Scientist: The target is a Bacillota acetyltransferase: MQLKPYEDKYKNQVIALILYLQNYDNKVDLSLEEQPDMNAIPRYYFETGGNFWIVVNDEDLVVGTIGFLVKGKTGVLKKFFVHPDYRGRDKGVSTPLYDKLIETAKEKELDAIVLDTPANCHAAHRFYEKKGFVRIEKDDLPVQYDYPDRDSLLFLLEL

The starting binder is a nanobody: EVQLVESGGGLVRAGGSLRLSCAASLRLTDDSTDVVGWFRQDPGKEREFVAAIFVVNGLTSYPDSVKGRFTISKDNARNAVYLQMNNLKPEDTAVYYCAVLRWDESTPRTYRYWGQGTQVTVSS

Structure prediction before any mutation:
């Protein structure tokens, strides 16, 4: 397993994995058109001061993703997806991705991280609550950002 | 526009094996974000996911009910996807469908193409 920044040679792997997991694993009906950031990850994530990390297995196949936006003193966690066979603490995919985002946010001296997640993604809710995230309302968001709202819940972590 | 033809179904005893084939009318190229899947359905029930393969890189996915017994694979030269089913059980009896999950910028929703299905019957 290797954690690394996104490169455009992985573009189609990242798009296929995320859309598949959104629609057929999480059962949230999302299209590529609704998510223009996936077609332009360098512009949306890197050129704005953020990052997008991936994990590849020994066959150079993308098995995990996480996106990170920076808006003033607030980070936005986006596109955190892991292939089902690579989920769990012992798989070395989810924790390294998350820790890399948190480490980077602290190095940039950000005040908080926010995220949105569908209401039906109960495992994700438990994961974020265990990491110290708290639920907030939309009016409590410290920054405005675009996301496909599918009964989404919002979470905030103070750093 | 995309045509899918399944074959290889039949009657087999419990513990036996079958290999299903899905011939596609479009090319399965490594620059595609398409996913090819197998689904199955008993009369009066909803279709059940069985296996998927990512065309771009060959990554696969299976539900626990078939993991370790079923293997999906692709052959780009033959423009085909296969489902190898081992250690078959009576509860695997169903009509099996091949489908292509294609992501299209021109529509707000992802759409699929489906084959006509092939019957698999597993006897006790």
């Amino acid at each position: 397993m290797q954690l690394k920044p996104y490169e455009d040679k992985y573009k189609n792997q990242v798009i296929a994995l995320i859309l598949y997991l959104q629609n057929y694993d999480n059962k949230v009906d999302l299209s590529l058109e609704e998510q223009p950031d996936m077609n332009a990850i360098p512009r949306y994530y890197f050129e704005t001061g953020g990052n997008f990390w991936i994990v590849v297995n020994d066959e150079d196949l993308v098995v995990g993703t996480i996106g990170f936006l920076v808006k003033g003193k607030t980070g936005v966690l986006k596109k955190f997806f892991v292939h089902p066979d690579y989920r769990g603490r012992d798989k070395g995919v989810s924790t390294p991705l998350y820790d890399k985002l948190i480490e980077t946010a602290k190095e940039k001296e950000l005040d908080a991280i926010v995220l949105d997640t569908p209401a039906n993604c109960h495992a994700a809710h438990r994961f974020y609550e265990k990491k110290g995230f708290v639920r907030i309302e939309k009016d409590d968001l410290p920054v405005q950002y675009d996301y496909p709202d599918r009964d989404s819940l919002l979470f905030l972590l103070e750093l | 526009e995309v045509q899918l033809v399944e074959s290889g179904g039949g009657l087999v005893r419990a513990g036996g094996s079958l290999r299903l084939s899905c011939a596609a009318s479009l090319r399965l190229t490594d620059d595609s974000t398409d996913v090819v899947g197998w689904f199955r359905q008993d009369p009066g029930k909803e279709r059940e996911f069985v296996a998927a393969i990512f065309v771009v890189n060959g990554l696969t996915s299976y539900p626990d009910s078939v993991k370790g017994r079923f293997t999906i694979s692709k052959d780009n030269a033959r423009n085909a996807v296969y489902l190898q089913m081992n250690n078959l059980k009576p509860e695997d009896t169903a009509v099996y469908y091949c489908a292509v999950l294609r992501w299209d910028e021109s529509t707000p929703r992802t759409y699929r193409y489906w084959g006509q299905g092939t019957q698999v019957t597993v006897s006790s």

Where do they meet?

Colleague: Mainly along the target helix carrying Asn12, Ala16, Tyr20 and Tyr24, with CDR2 also reaching target Leu61 and His83. Numbering is sequential along each chain, without an antibody scheme. All structures and effects on binding here are computed predictions, not laboratory measurements.

Scientist: Binder Val35 touches target Tyr20, and binder Leu59 touches target Leu61 and His83. What about tryptophan in place of Val35 and histidine in place of Leu59?

Colleague: That mutant greatly underperforms the start in silico. No reliable pose emerges, so contacts cannot tell us which substitution is responsible.

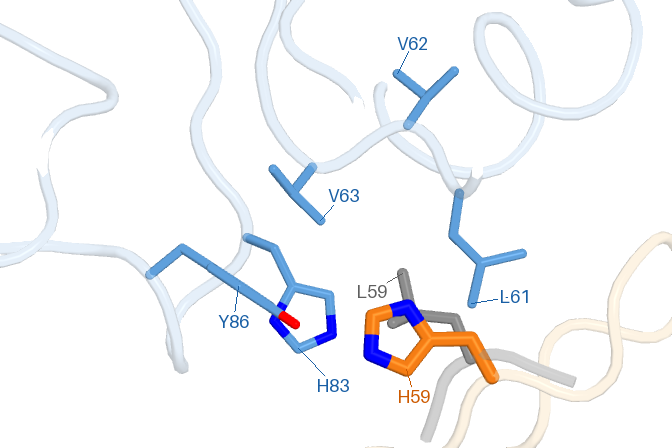
Histidine in place of Leu59 near target Leu61 and His83, with the old side chain gray, the new one orange and target residues blue. The close-ups each come from a single predicted structure, whose polar contacts are dashed; the text follows the consensus of the predictions, so the two can differ.

Scientist: Suppose histidine in place of Leu59 comes with threonine in place of Asn57 and arginine in place of Trp103?

Colleague: Asn57 hydrogen-bonds to target Gln13, while Trp103 lies against target Leu19, Tyr20 and Asn23. This mutant also underperforms the start by far, with no dependable placement. Making hydrophobic contact residues polar may be the cost.

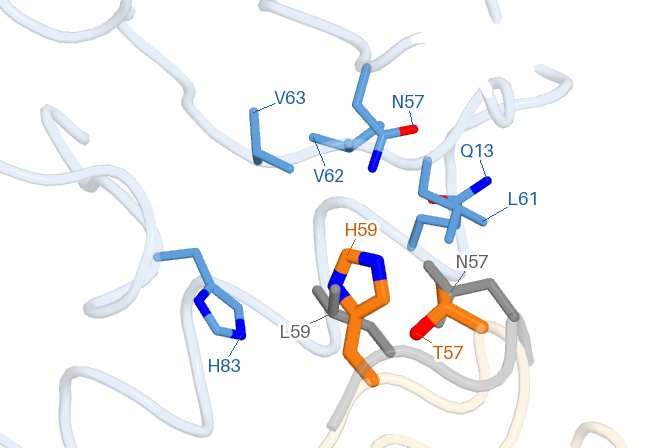
Histidine in place of Leu59 and threonine in place of Asn57, near target Gln13, Leu61 and His83.

Scientist: And aspartate in place of Leu59, with glutamine in place of Ser61, which touches target Tyr20?

Colleague: It underperforms the start badly in silico, and its position is uncertain. A charge beside target Leu61 could be unfavorable, as could crowding at Tyr20.

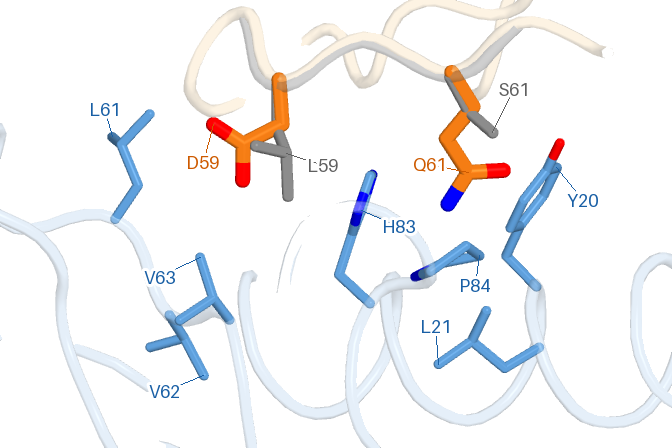
Aspartate in place of Leu59 and glutamine in place of Ser61, overlaid on the earlier pose near target Tyr20, Leu61 and His83.

Scientist: What about asparagine in place of Thr33 and tyrosine in place of Phe54?

Colleague: Thr33 rests on target Asn12, Ile15 and Ala16, and Phe54 on target Ala16, Leu17 and Tyr20. The mutant heavily underperforms the start. The asparagine only grazes the helix, and the tyrosine loses Leu17, suggesting little room for extra polar bulk.

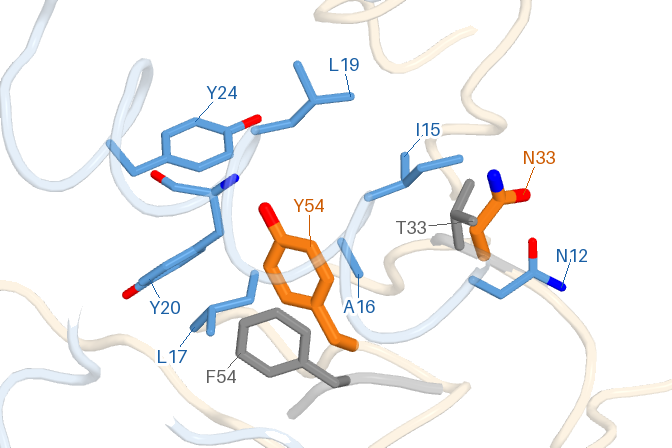
Tyrosine in place of Phe54 and asparagine in place of Thr33, near target Asn12, Ala16 and Tyr20.

Scientist: How about phenylalanine in place of Trp103, on that helix, and lysine in place of Arg112, which has no lasting target contact?

Colleague: This pair outperforms the start in silico and becomes the best design so far. Phe103 settles against target Ile15, Ala16, Leu19 and Leu32. Lys112 hydrogen-bonds to target Asn23 and forms a salt bridge with target Asp29. The smaller ring may suit that hydrophobic patch, but either substitution could drive the gain.

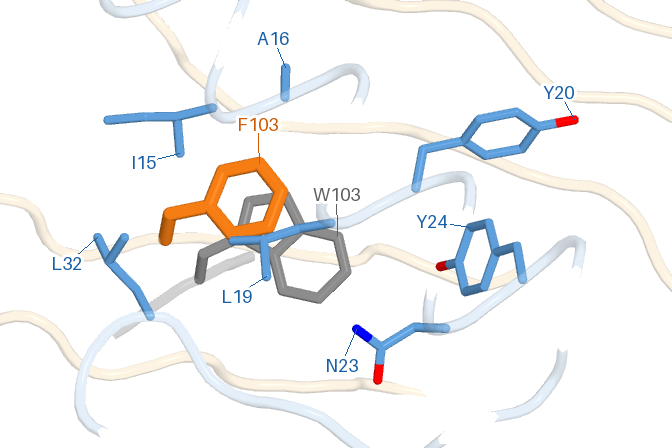
Phenylalanine in place of Trp103, near target Ile15, Leu19 and Leu32.

Scientist: From there, what about proline in place of Val56, alanine in place of Leu59 and leucine in place of Pro108?

Colleague: Val56 touches target Asn12 and Gln13, Leu59 still meets target Leu61 and His83, and Pro108 contacts target Leu32 and Glu33. The mutant underperforms the best design so far by a wide margin. Without a trustworthy pose, the cause stays open.

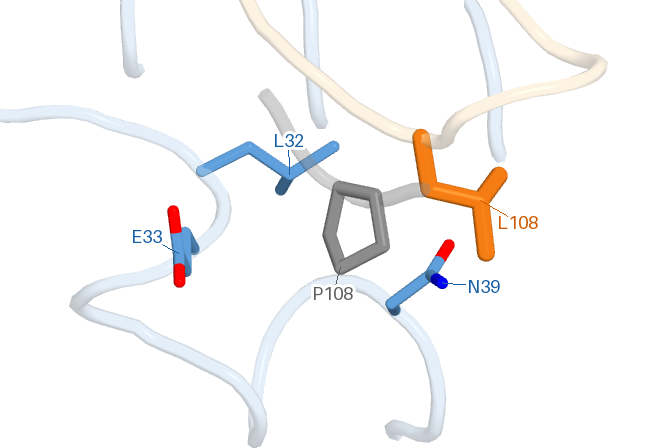
Leucine in place of Pro108, overlaid on the earlier pose near target Leu32, Glu33 and Asn39.

Scientist: What does glutamate in place of Leu59 do alone, beside target Leu61 and His83?

Colleague: In silico it underperforms severely, leaving no convincing pose. This isolates position 59, which probably needs a nonpolar side chain against the target.

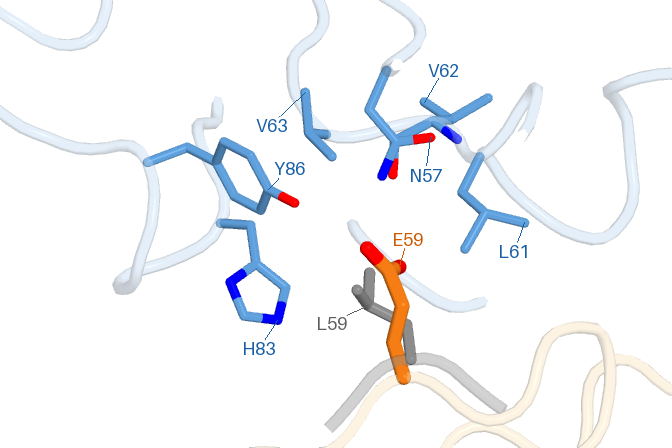
Glutamate in place of Leu59, near target Leu61, Val63 and His83.

Scientist: And glutamine in place of Thr33, alanine in place of Leu101 and leucine in place of Lys112?

Colleague: Thr33 touches target Asn12, Leu101 spans target Leu19, Asn23 and Tyr24, and Lys112 pairs with target Asp29. The mutant underperforms, and the binder shifts. Gln33 hydrogen-bonds to Asn12, but Ala101 keeps only Tyr24 and Leu112 has no stable partner. The CDR3 losses probably outweigh the new bond.

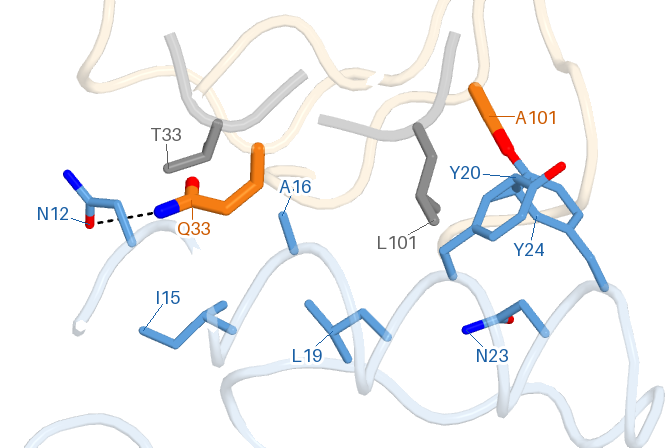
Alanine in place of Leu101 and glutamine in place of Thr33, near target Asn12, Leu19 and Tyr24.

Scientist: Binder Ala52 sits against target Tyr20. What happens with tyrosine in place of Ala52?

Colleague: It underperforms in silico. The tyrosine keeps Tyr20 and hydrogen-bonds to target His83, but binder Phe49 loses Tyr20 and CDR3 loses contacts too. The larger ring may disturb the surrounding fit.

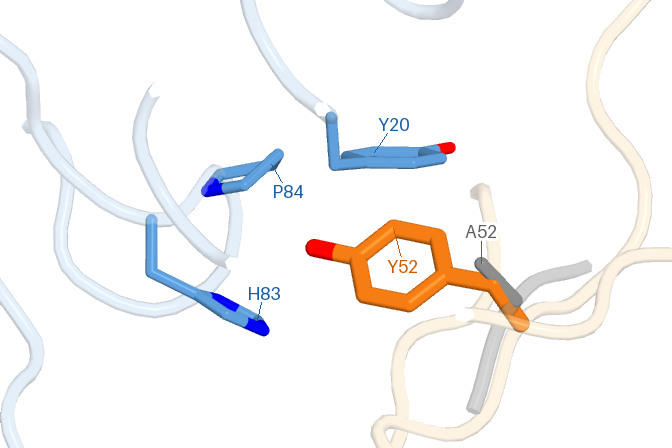
Tyrosine in place of Ala52, near target Tyr20 and His83.

Scientist: What about glycine in place of Pro108, whose backbone hydrogen-bonds to that of target Glu33?

Colleague: This mutant outperforms the best design so far and is carried forward. The backbone bond moves to target Gln35, binder Phe103 reaches target Met38, and binder Phe49 gains target Tyr24, though some other contacts disappear. Glycine's flexibility plausibly lets CDR3 settle more comfortably.

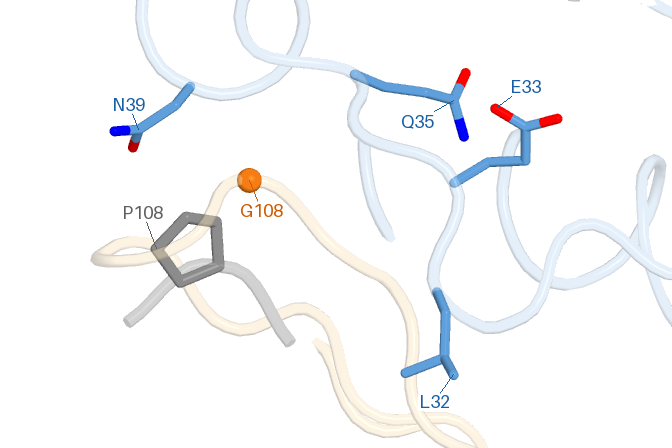
Glycine in place of Pro108, near target Glu33 and Gln35.

Scientist: And serine in place of Thr33, valine in place of Thr110 and alanine in place of Tyr111?

Colleague: Thr33 now touches target Asn12 and Ile15, Thr110 touches target Leu19, and Tyr111 has no consistent partner. Together the substitutions outperform the glycine design in silico, and all are kept. Ser33 preserves those contacts, Val110 adds target Ser31, and Ala111 stays unengaged. Valine may suit nonpolar Leu19 better, though its contribution is not isolated.

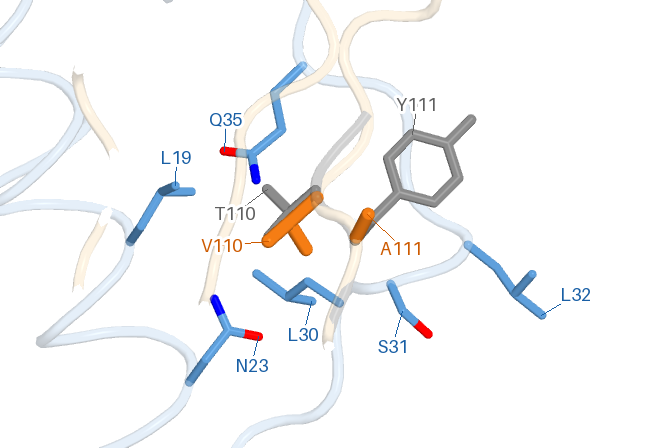
Valine in place of Thr110 and alanine in place of Tyr111, near target Leu19 and Ser31.

Scientist: What about leucine in place of Val56, methionine in place of Ala99 and aspartate in place of Leu101?

Colleague: Val56 meets target Asn12 and Gln13, Ala99 brushes target Tyr24, and Leu101 covers target Leu19, Asn23 and Tyr24. The mutant greatly underperforms. Met99 contacts Tyr24 and Asp101 hydrogen-bonds to it, but the binder moves, Leu56 only skims Gln13, and CDR1 loses target Asn12 and Ile15. Replacing leucine's nonpolar surface with a charge is one likely contributor.

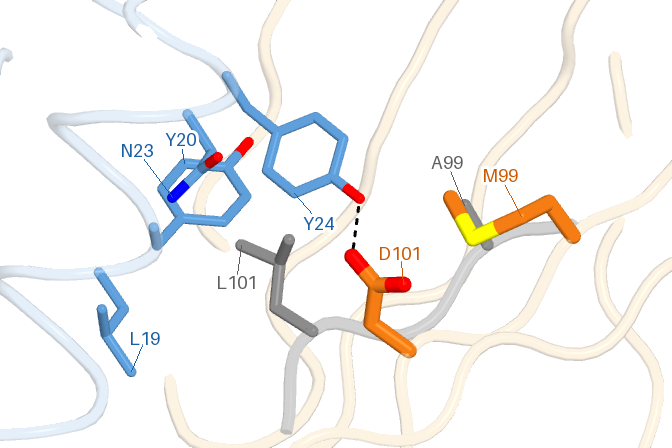
Aspartate in place of Leu101 and methionine in place of Ala99, near target Leu19 and Tyr24.

Scientist: Binder Ser33 touches target Asn12 and Ile15, while binder Gly37 hardly reaches target Tyr24. How do lysine in place of Ser33 and threonine in place of Gly37 fare?

Colleague: They underperform by a large margin in silico. Lys33 retains the contacts and Thr37 adds a hydrogen bond to Tyr24, so the contacts do not explain it.

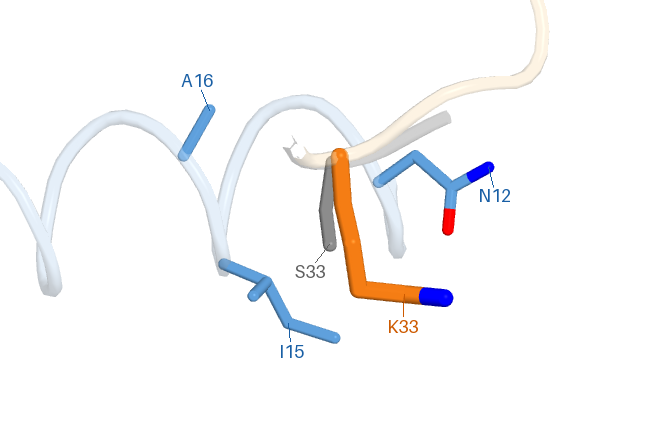
Lysine in place of Ser33, near target Asn12, Ile15 and Ala16.

Scientist: And threonine in place of Asn57, phenylalanine in place of Leu59 and leucine in place of Ala99?

Colleague: Asn57 hydrogen-bonds to target Gln13, Leu59 touches target His83, and Ala99 grazes target Tyr24. This combination underperforms. Phe59 spreads across target Leu61, Val63, His83 and Tyr86, but Thr57 lacks the hydrogen bond and Leu99 makes no lasting contact. Losing that bond may offset the broader packing.

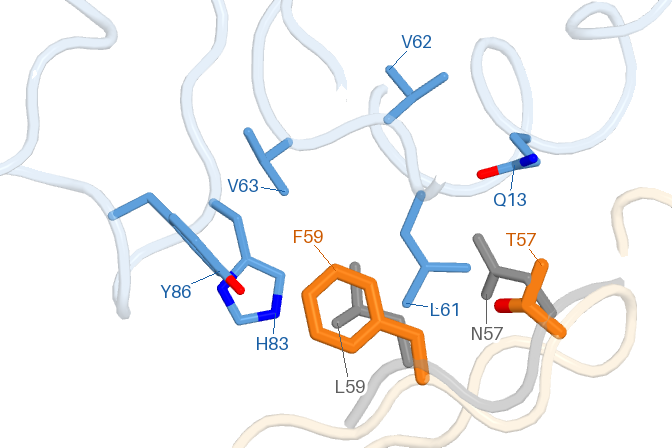
Phenylalanine in place of Leu59 and threonine in place of Asn57, near target Gln13, Leu61 and His83.

Scientist: What about glutamine in place of Thr60 and threonine in place of Arg109?

Colleague: Thr60's backbone hydrogen-bonds to target His83. Arg109 bonds to target Leu32's backbone and forms a salt bridge with target Glu34. The mutant roughly matches the best design so far in silico and is not kept. Gln60 preserves the backbone bond, while Thr109 merely rests against Glu34, suggesting the salt bridge is dispensable.

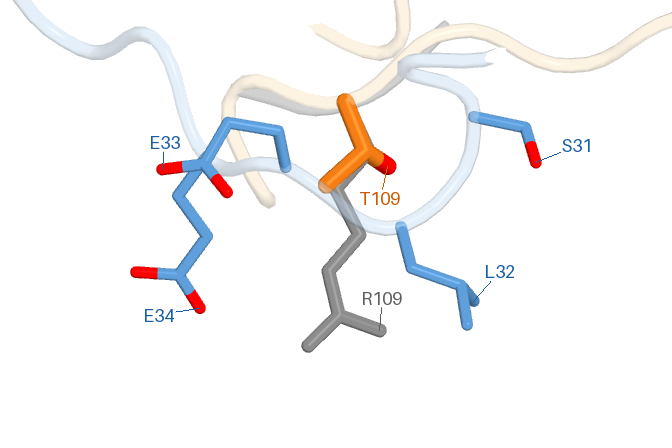
Threonine in place of Arg109, near target Leu32 and Glu34.

Scientist: Which design is best overall?

Colleague: The one carrying Ser33, Phe103, Gly108, Val110, Ala111 and Lys112. It far outperforms the start in silico, with a confidently predicted interface: EVQLVESGGGLVRAGGSLRLSCAASLRLTDDSSDVVGWFRQDPGKEREFVAAIFVVNGLTSYPDSVKGRFTISKDNARNAVYLQMNNLKPEDTAVYYCAVLRFDESTGRVAKYWGQGTQVTVSS

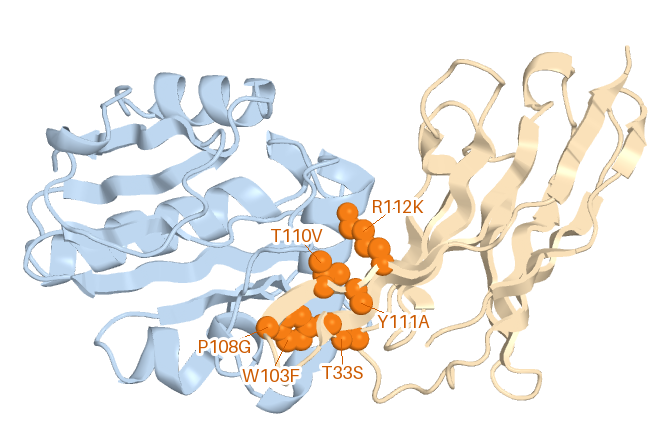
The final complex, with the target pale blue, the binder pale orange and side chains that differ from the start as orange spheres.

Scientist: What does this target want from a binder?

Colleague: The predictions favor nonpolar cover for its helix, from binder Val35, Phe49, Phe54, Leu101, Phe103 and Val110. Around that, they favor flexible glycine at binder position 108 and polar partners: binder Asn57 for target Gln13, and binder Lys112 for target Asn23 and Asp29. They also favor keeping binder positions 33 and 52 small and leucine at 59 and 101, although much of this evidence comes from combined substitutions. The clearest things to avoid are negative charge at 59 and a bulky ring at 52.